The binder covers a face of β-strands and flanking loops on a carboxypeptidase regulatory-like domain-containing protein from Amycolatopsis. Threonines, a valine and a tryptophan lie on this surface, along with arginines and acidic residues. The starting design, a 94-residue minibinder, meets it with its second and third helices.

Target sequence: MLFALEPADPDIEVLKACGYREPAVARGDERTRSITFEGASRTVVLTVTPTSGGLVRVDGWLTPPAALPVELRTPDGPVATSSDERGRFAFDQVGRGTVQLVVRDNGTTLTPSIVV

Starting binder: QNERERKLFKSAAEKVRKFFEKVKKEGGGNDDSRDKLWEFLMLILFLIHYFKRRKKEAKEEGKKEEEEEVERILKKLRKKLDRVLDAILELMDQ

The two are predicted to dock like this:
Amino acid sequence: MLFALEPADPDIEVLKACGYREPAVARGDERTRSITFEGASRTVVLTVTPTSGGLVRVDGWLTPPAALPVELRTPDGPVATSSDERGRFAFDQVGRGTVQLVVRDNGTTLTPSIVV
Amino acid sequence: QNERERKLFKSAAEKVRKFFEKVKKEGGGNDDSRDKLWEFLMLILFLIHYFKRRKKEAKEEGKKEEEEEVERILKKLRKKLDRVLDAILELMDQ
Repeated sequence: MLFALEPADPDIEVLKACGYREPAVARGDERTRSITFEGASRTVVLTVTPTSGGLVRVDGWLTPPAALPVELRTPDGPVATSSDERGRFAFDQVGRGTVQLVVRDNGTTLTPSIVV
Repeated sequence: QNERERKLFKSAAEKVRKFFEKVKKEGGGNDDSRDKLWEFLMLILFLIHYFKRRKKEAKEEGKKEEEEEVERILKKLRKKLDRVLDAILELMDQ
């Protein structure tokens, strides 16, 4: 069996969650929140917005800006999109649960898993 | 190079300050205010990335005074990031 995670690979960068923001007053309804991830070469900001049907929308911004393949690993399977030249991307209709962002650019950038 | 970097930081900080003063005075919540907040988010993230690279270079070159100055700039940028993110989250609510 191959490893569940690859050994330390110089082409893989694992970001750290370094910031979490949510509205100061949130009563009754779940609100939009943001998570900031930083690494040696990249910073990513995600916002998670509740939508109808018990789903969420995930908006993202990556820096340095670049148009890159972006994948969100979800409990329902991976979902793929691309960032634009300003580094913006989005995933609509994401199921609740643990997700992980993957950004591909010659190497691979991973966020930690987060619960949406 | 340090002087140009200070000008970039001060210019970005001034733009953010003027924006929040305008919003306080006139009231935000239109599409223009939303677009400006996203522009500031991207600017702040770019500057954080830029100064993180500068910190790494200063550390590798053993320039401790430069590393400490860049770290002070990074602390200020991260505070601005928090403020912009808080404003964005308030705008996206309701």

All structures and outcomes here come from a computational model, with nothing measured in an assay. Every change is to the binder, and each mutant is built on and compared with the running best, initially the starting design.

What do K52R and D82N do together? In helix 2, K52 forms a salt bridge with target E38 and a hydrogen bond to the backbone of target G39. In helix 3, D82 pairs with target R21.

Predicted affinity is higher, and both changes are carried forward. R52 keeps lysine's interactions and also lies against target E38, perhaps helped by its broad guanidinium group. N82 touches target R21 without a salt bridge, while binder M42 and M92 gain contact with target T63 and T47, respectively. This mutant alone cannot say which change helps.

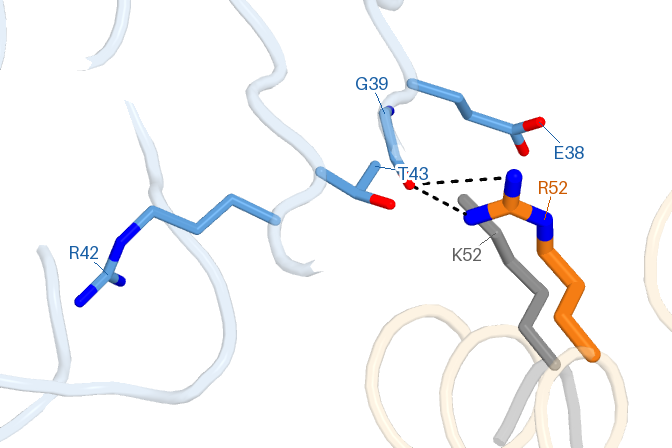
K52R beside target E38 and G39, with the old side chain gray, the new one orange and target residues blue. These views use one predicted model apiece and draw its polar contacts as dashes; some don't hold up in repeat predictions, and the text doesn't count them.

How does the binder take L45W with L85M? L45 rests on target V45 and T63, and L85 on target R21.

This mutant is a far poorer predicted binder, and the model cannot place it reliably. Tryptophan may be too bulky where helix 2 meets the strands, although the more flexible methionine could also contribute.

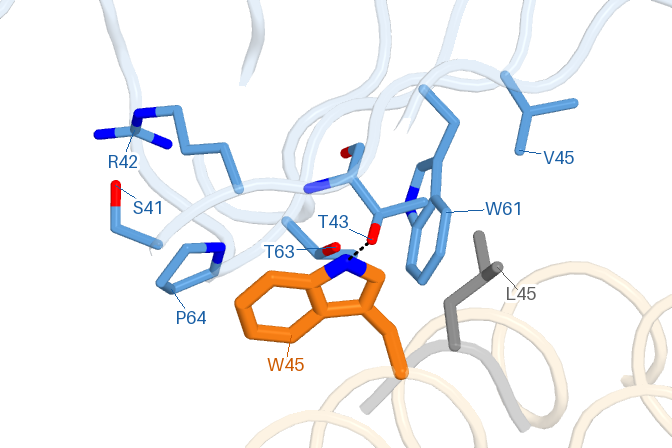
L45W among target V45, W61 and T63.

What if N82D returns aspartate to the position where asparagine touches target R21?

Predicted affinity is about the same, so the running best keeps N82. The salt bridge to target R21 returns and binder M92 reaches target D59, with no clear benefit. Since this mutant differs from the start only by K52R, that arginine probably accounts for the earlier gain.

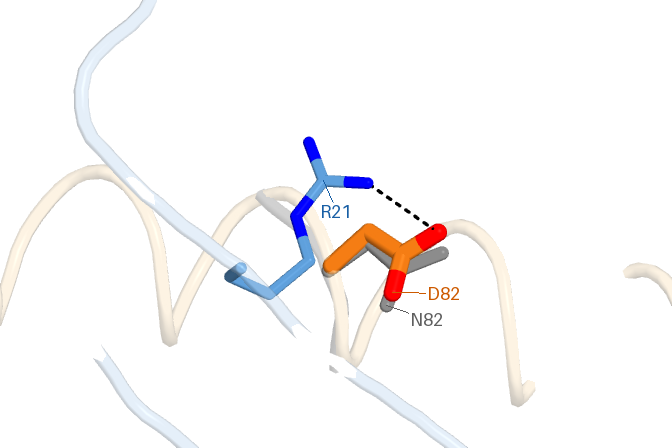
N82D beside target R21.

What comes of L45R and L85F, replacing the leucine on target V45 and T63 and the one on target R21?

The pair is predicted to destabilize the complex greatly, and no dependable binding geometry emerges. Arginine may bury a charge against valine, and phenylalanine may crowd its neighbors, but their effects cannot be separated.

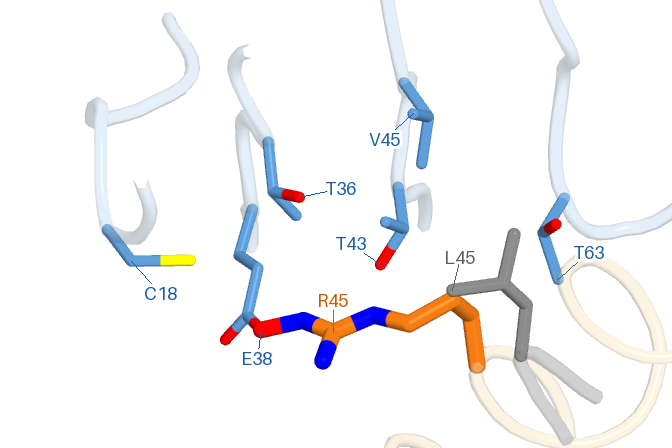
L45R near target E38, V45 and T63.

How does N82Q fare, lengthening the amide side chain that lies against target R21?

By the model, the mutant is much less likely to bind, and its position on the target is uncertain. Glutamine adds just one methylene. With aspartate and asparagine both tolerated, length appears to matter more here than charge.

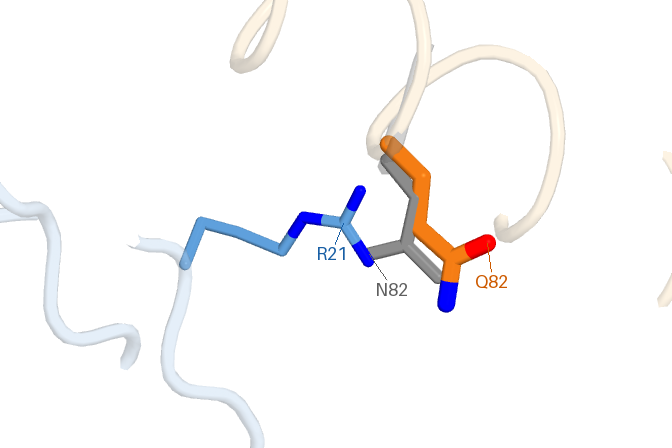
N82Q beside target R21.

What happens with D35E and M92L? D35, in helix 2, has no steady partner, while M92, near the end of helix 3, touches target T32 and T47.

The mutant is a better predicted binder and becomes the running best. E35 forms a salt bridge with target R86, plausibly through its longer reach, and L92 covers the same threonines with a less flexible side chain. Binder L89 gains contact with target P23, while D93 stops resting against target R31. Either change could supply the benefit.

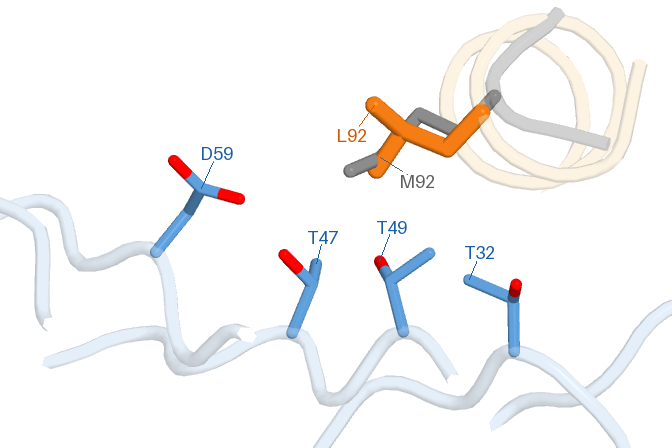
M92L near target T32 and T47.

What is the effect of L81F, at a helix 3 leucine with no lasting target contact?

Predicted affinity is far lower. F81 reaches target T36 and V45, binder F46 meets target P65 and binder L85 meets target S34, while L89 loses target P23. These mostly added contacts do not explain the drop, though the ring might disturb how the helices sit.

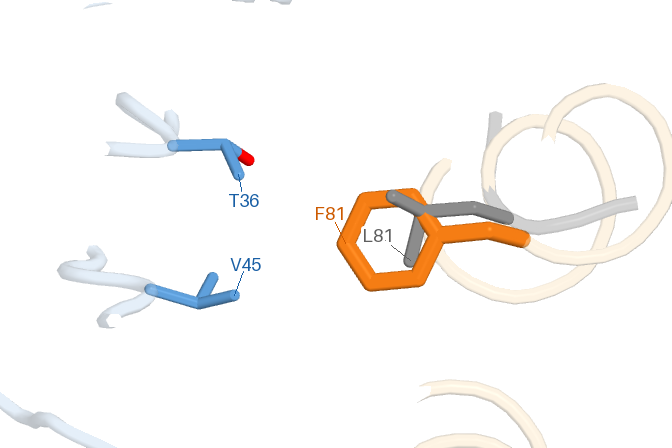
L81F beside target T36 and V45.

Where do R52Q and D93T lead? R52 holds target E38 and the G39 backbone, and D93 now touches target P23 and hydrogen-bonds to target T32.

They give a much poorer predicted binder, with no trustworthy placement. Glutamine cannot form the salt bridge to target E38, and threonine removes a negative charge near an arginine-rich loop of the target. Either loss could matter.

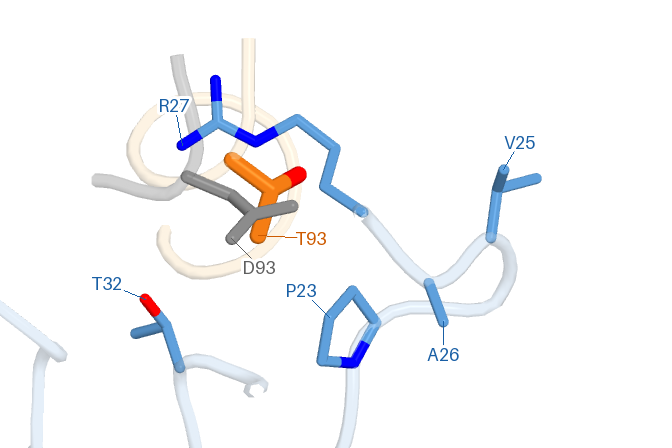
D93T near target P23, R27 and T32.

What about two serines, R52S and D86S? R52 pairs with target E38, and D86 with target R21.

The model makes binding far less likely and settles on no clear arrangement. Short, neutral serine can replace neither salt bridge, so the mutant probably loses an anchor on each contacting helix.

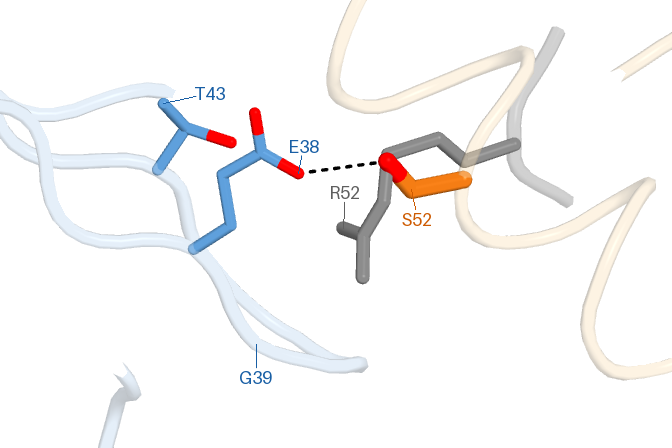
R52S near target E38, G39 and T43.

How do R52K and L81S compare with the running best? R52 engages target E38 and G39, whereas L81 has no regular partner on the target.

Predicted affinity is lower. K52 retains the salt bridge and hydrogen bond but no longer lies against target E38, and S81 makes no steady contact. Binder L41 loses target W61, L45 loses target V45 and W38 trades target R88 for T47, while binder F19 and E39 reach target P65 and R86. The result fits a preference for arginine at 52, though serine may also loosen the binder's core.

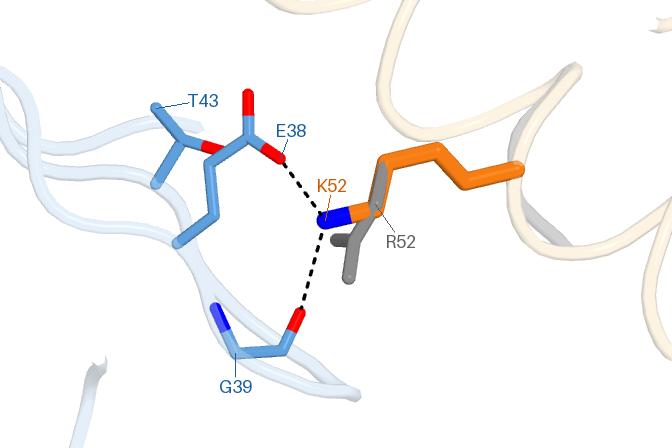
R52K near target E38, G39 and T43.

What follows from L85E with D93I? L85 leans on target R21, and D93 contacts target P23 and T32.

The complex is predicted to be strongly destabilized, and the new contacts cannot be read with confidence. A nonpolar contact becomes charged and a hydrogen-bonding side chain becomes nonpolar, so both are plausible causes.

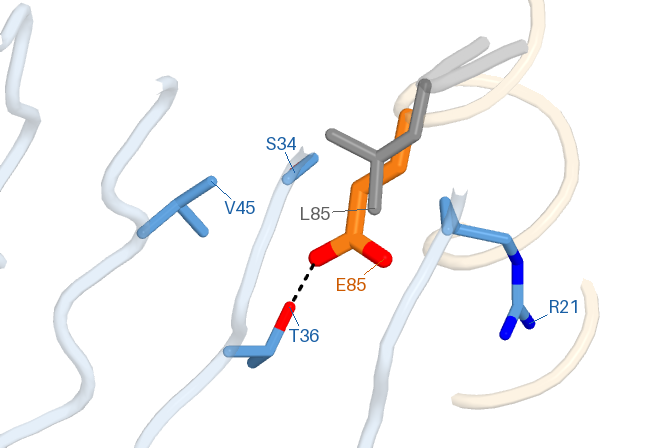
L85E among target R21, S34, T36 and V45.

What does the model make of L41K and L81V? L41 sits against target W61, while L81 has no consistent contact.

It finds this mutant far less likely to bind and gives it no reliable position. Lysine's charge may suit the tryptophan patch poorly, and the smaller, β-branched valine may weaken helix 3.

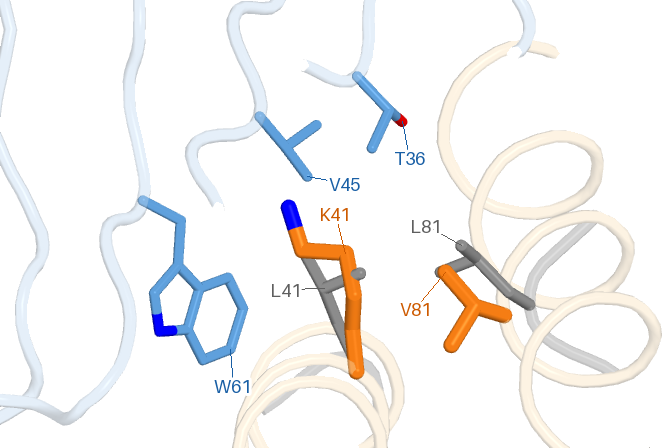
L41K and L81V with target T36, V45 and W61.

How does helix 2 respond to H49Y and R52G? H49 touches target S41 and P64, a turn away from where R52 meets target E38 and G39.

Predicted affinity falls a long way, and the bound arrangement is unresolved. Glycine removes the side chain behind the salt bridge and tends to loosen helices. That could suffice, leaving the effect of tyrosine unknown.

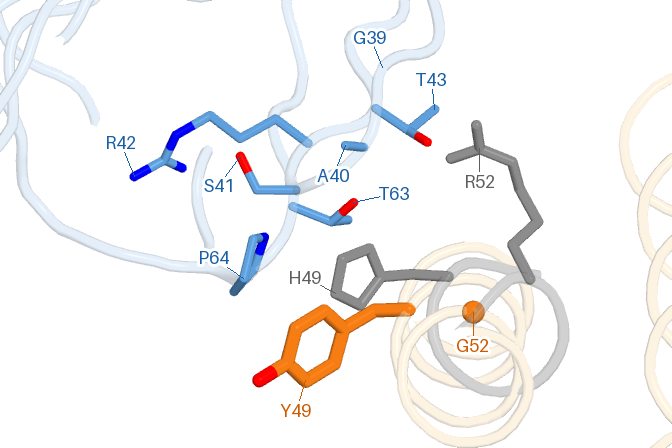
H49Y and R52G near target G39, S41 and P64.

What does L85E do alone, replacing the leucine against target R21?

It makes a far poorer predicted binder that the model cannot dock convincingly, so D93I is not needed for a large loss. Glutamate might seem a natural partner for arginine, but leucine probably covers the nonpolar stretch of that side chain, where a partly buried charge would be costly.

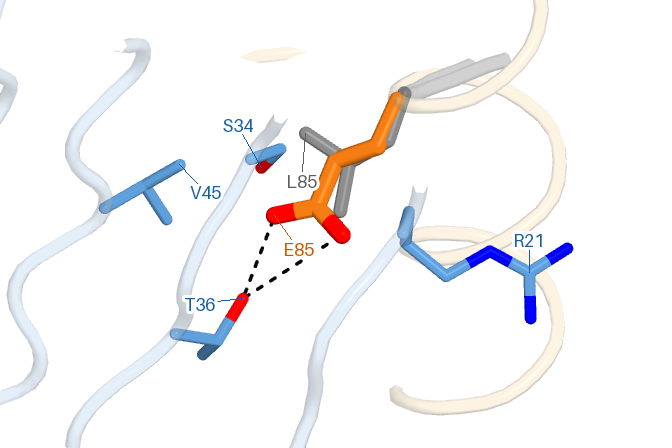
L85E with target R21, S34, T36 and V45.

What results from L41E and N82F, where leucine touches target W61 and asparagine touches target R21?

Binding becomes much less likely by the model, with no well-defined complex. Glutamate, like lysine, puts a charge into a nonpolar contact, and phenylalanine may exceed the room at 82, as glutamine seems to. Neither change is tested alone.

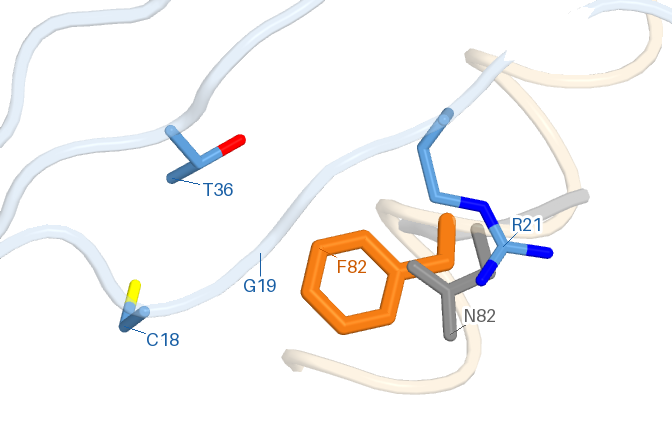
N82F near target C18, R21 and T36.

Does ring size matter in W38F? Binder W38 lies against target W61 and R88.

The change is predicted to stabilize the complex and joins the running best. F38 touches the same residues, so the contacts do not explain the gain. The smaller aromatic ring may simply fit them more comfortably.

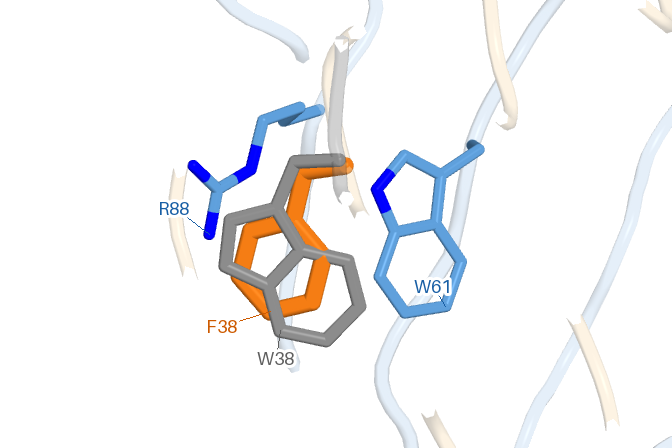
W38F beside target W61 and R88.

How do E35K and R52P play out? E35 now forms salt bridges with target R86 and R88, and R52 holds target E38 and G39.

This mutant has far lower predicted affinity and no credible placement. Lysine probably repels the target's arginines, while proline removes a salt bridge and may distort helix 2.

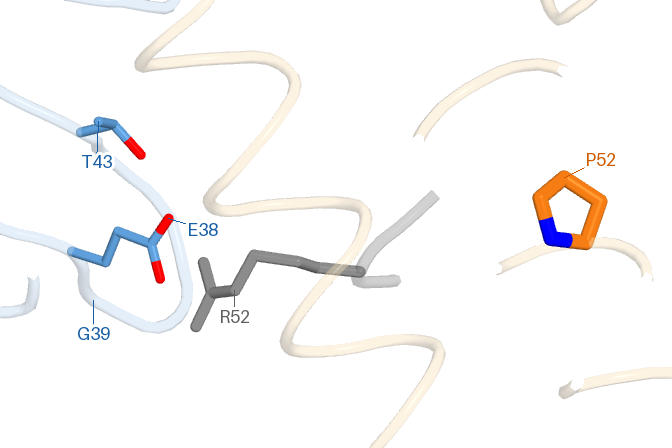
R52P, laid onto the earlier design's pose, near target E38, G39 and T43.

What happens when R72A accompanies L89I? R72 has no steady target contact, while L89 touches target R21, E22, P23, T32, R33 and S34.

The model rates the mutant more likely to bind, and both changes are kept. A72 also lacks a steady contact, and I89 retains all those partners except target E22. Binder L92 loses target T32, but D93 gains a hydrogen bond to that residue's backbone and settles against target R31. Isoleucine may reseat the end of helix 3, or alanine may help the helix itself.

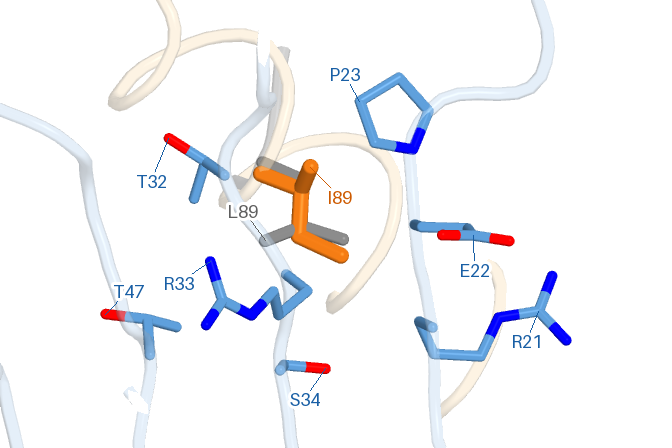
L89I among target R21, P23, T32, R33 and S34.

What do E39D and F46Y bring? Binder E39 pairs with target R86, and F46 has no persistent partner on the target.

Predicted affinity is essentially unchanged, and the running best stands. The shorter D39 only grazes target R86, and Y46 finds no steady contact. That salt bridge may be dispensable because binder E35 pairs with the same arginine.

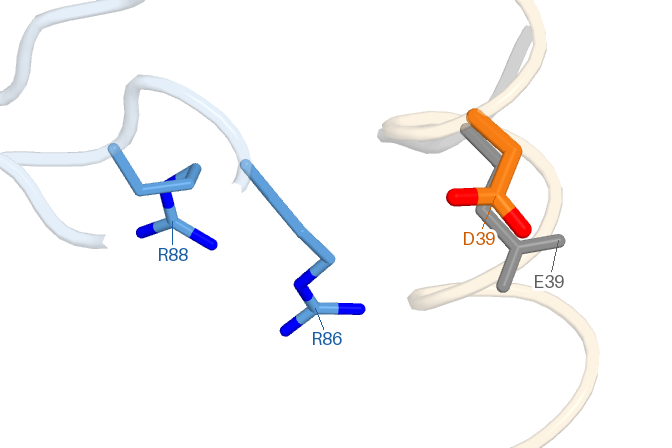
E39D near target R86 and R88.

The best design overall carries D35E, W38F, K52R, R72A, D82N, L89I and M92L, and is a far better predicted binder than the start, with a confidently modelled interface.

Its sequence: QNERERKLFKSAAEKVRKFFEKVKKEGGGNDDSREKLFEFLMLILFLIHYFRRRKKEAKEEGKKEEEEEVEAILKKLRKKLNRVLDAIIELLDQ

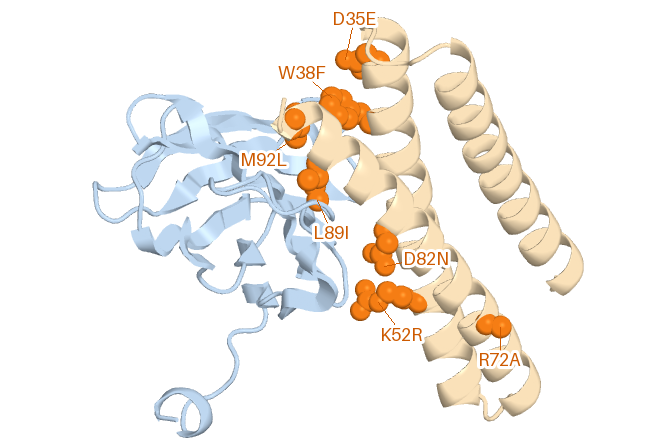
The final complex, with the target pale blue, the binder pale orange and side chains that differ from the start as orange spheres.

What, then, does this target want from a binder? The predictions favor a nonpolar center with charged partners around it. Binder F38, L41, M42 and I88 gather on target W61, with phenylalanine preferred to tryptophan at 38. L45 covers target V45 and T63, L85 and I89 lie along target R21, and L92 meets target T47.

Around that center, the predictions favor arginine at binder position 52, engaging target E38 and the G39 backbone, with binder R78 sharing the glutamate. Acidic side chains face the target's arginines: E35 and E39 at target R86, D86 at target R21, and D93 at target R27 and R31. Binder position 82 does best with a short asparagine or aspartate.

The clearest things to avoid, each predicted to be very costly alone, are glutamate at binder position 85, glutamine at 82 and phenylalanine at 81. Paired changes also argue, less directly, against charge at 41, bulk or charge at 45 and giving up the arginine at 52. In these predictions, a side chain's fit seems to count for more than an added contact.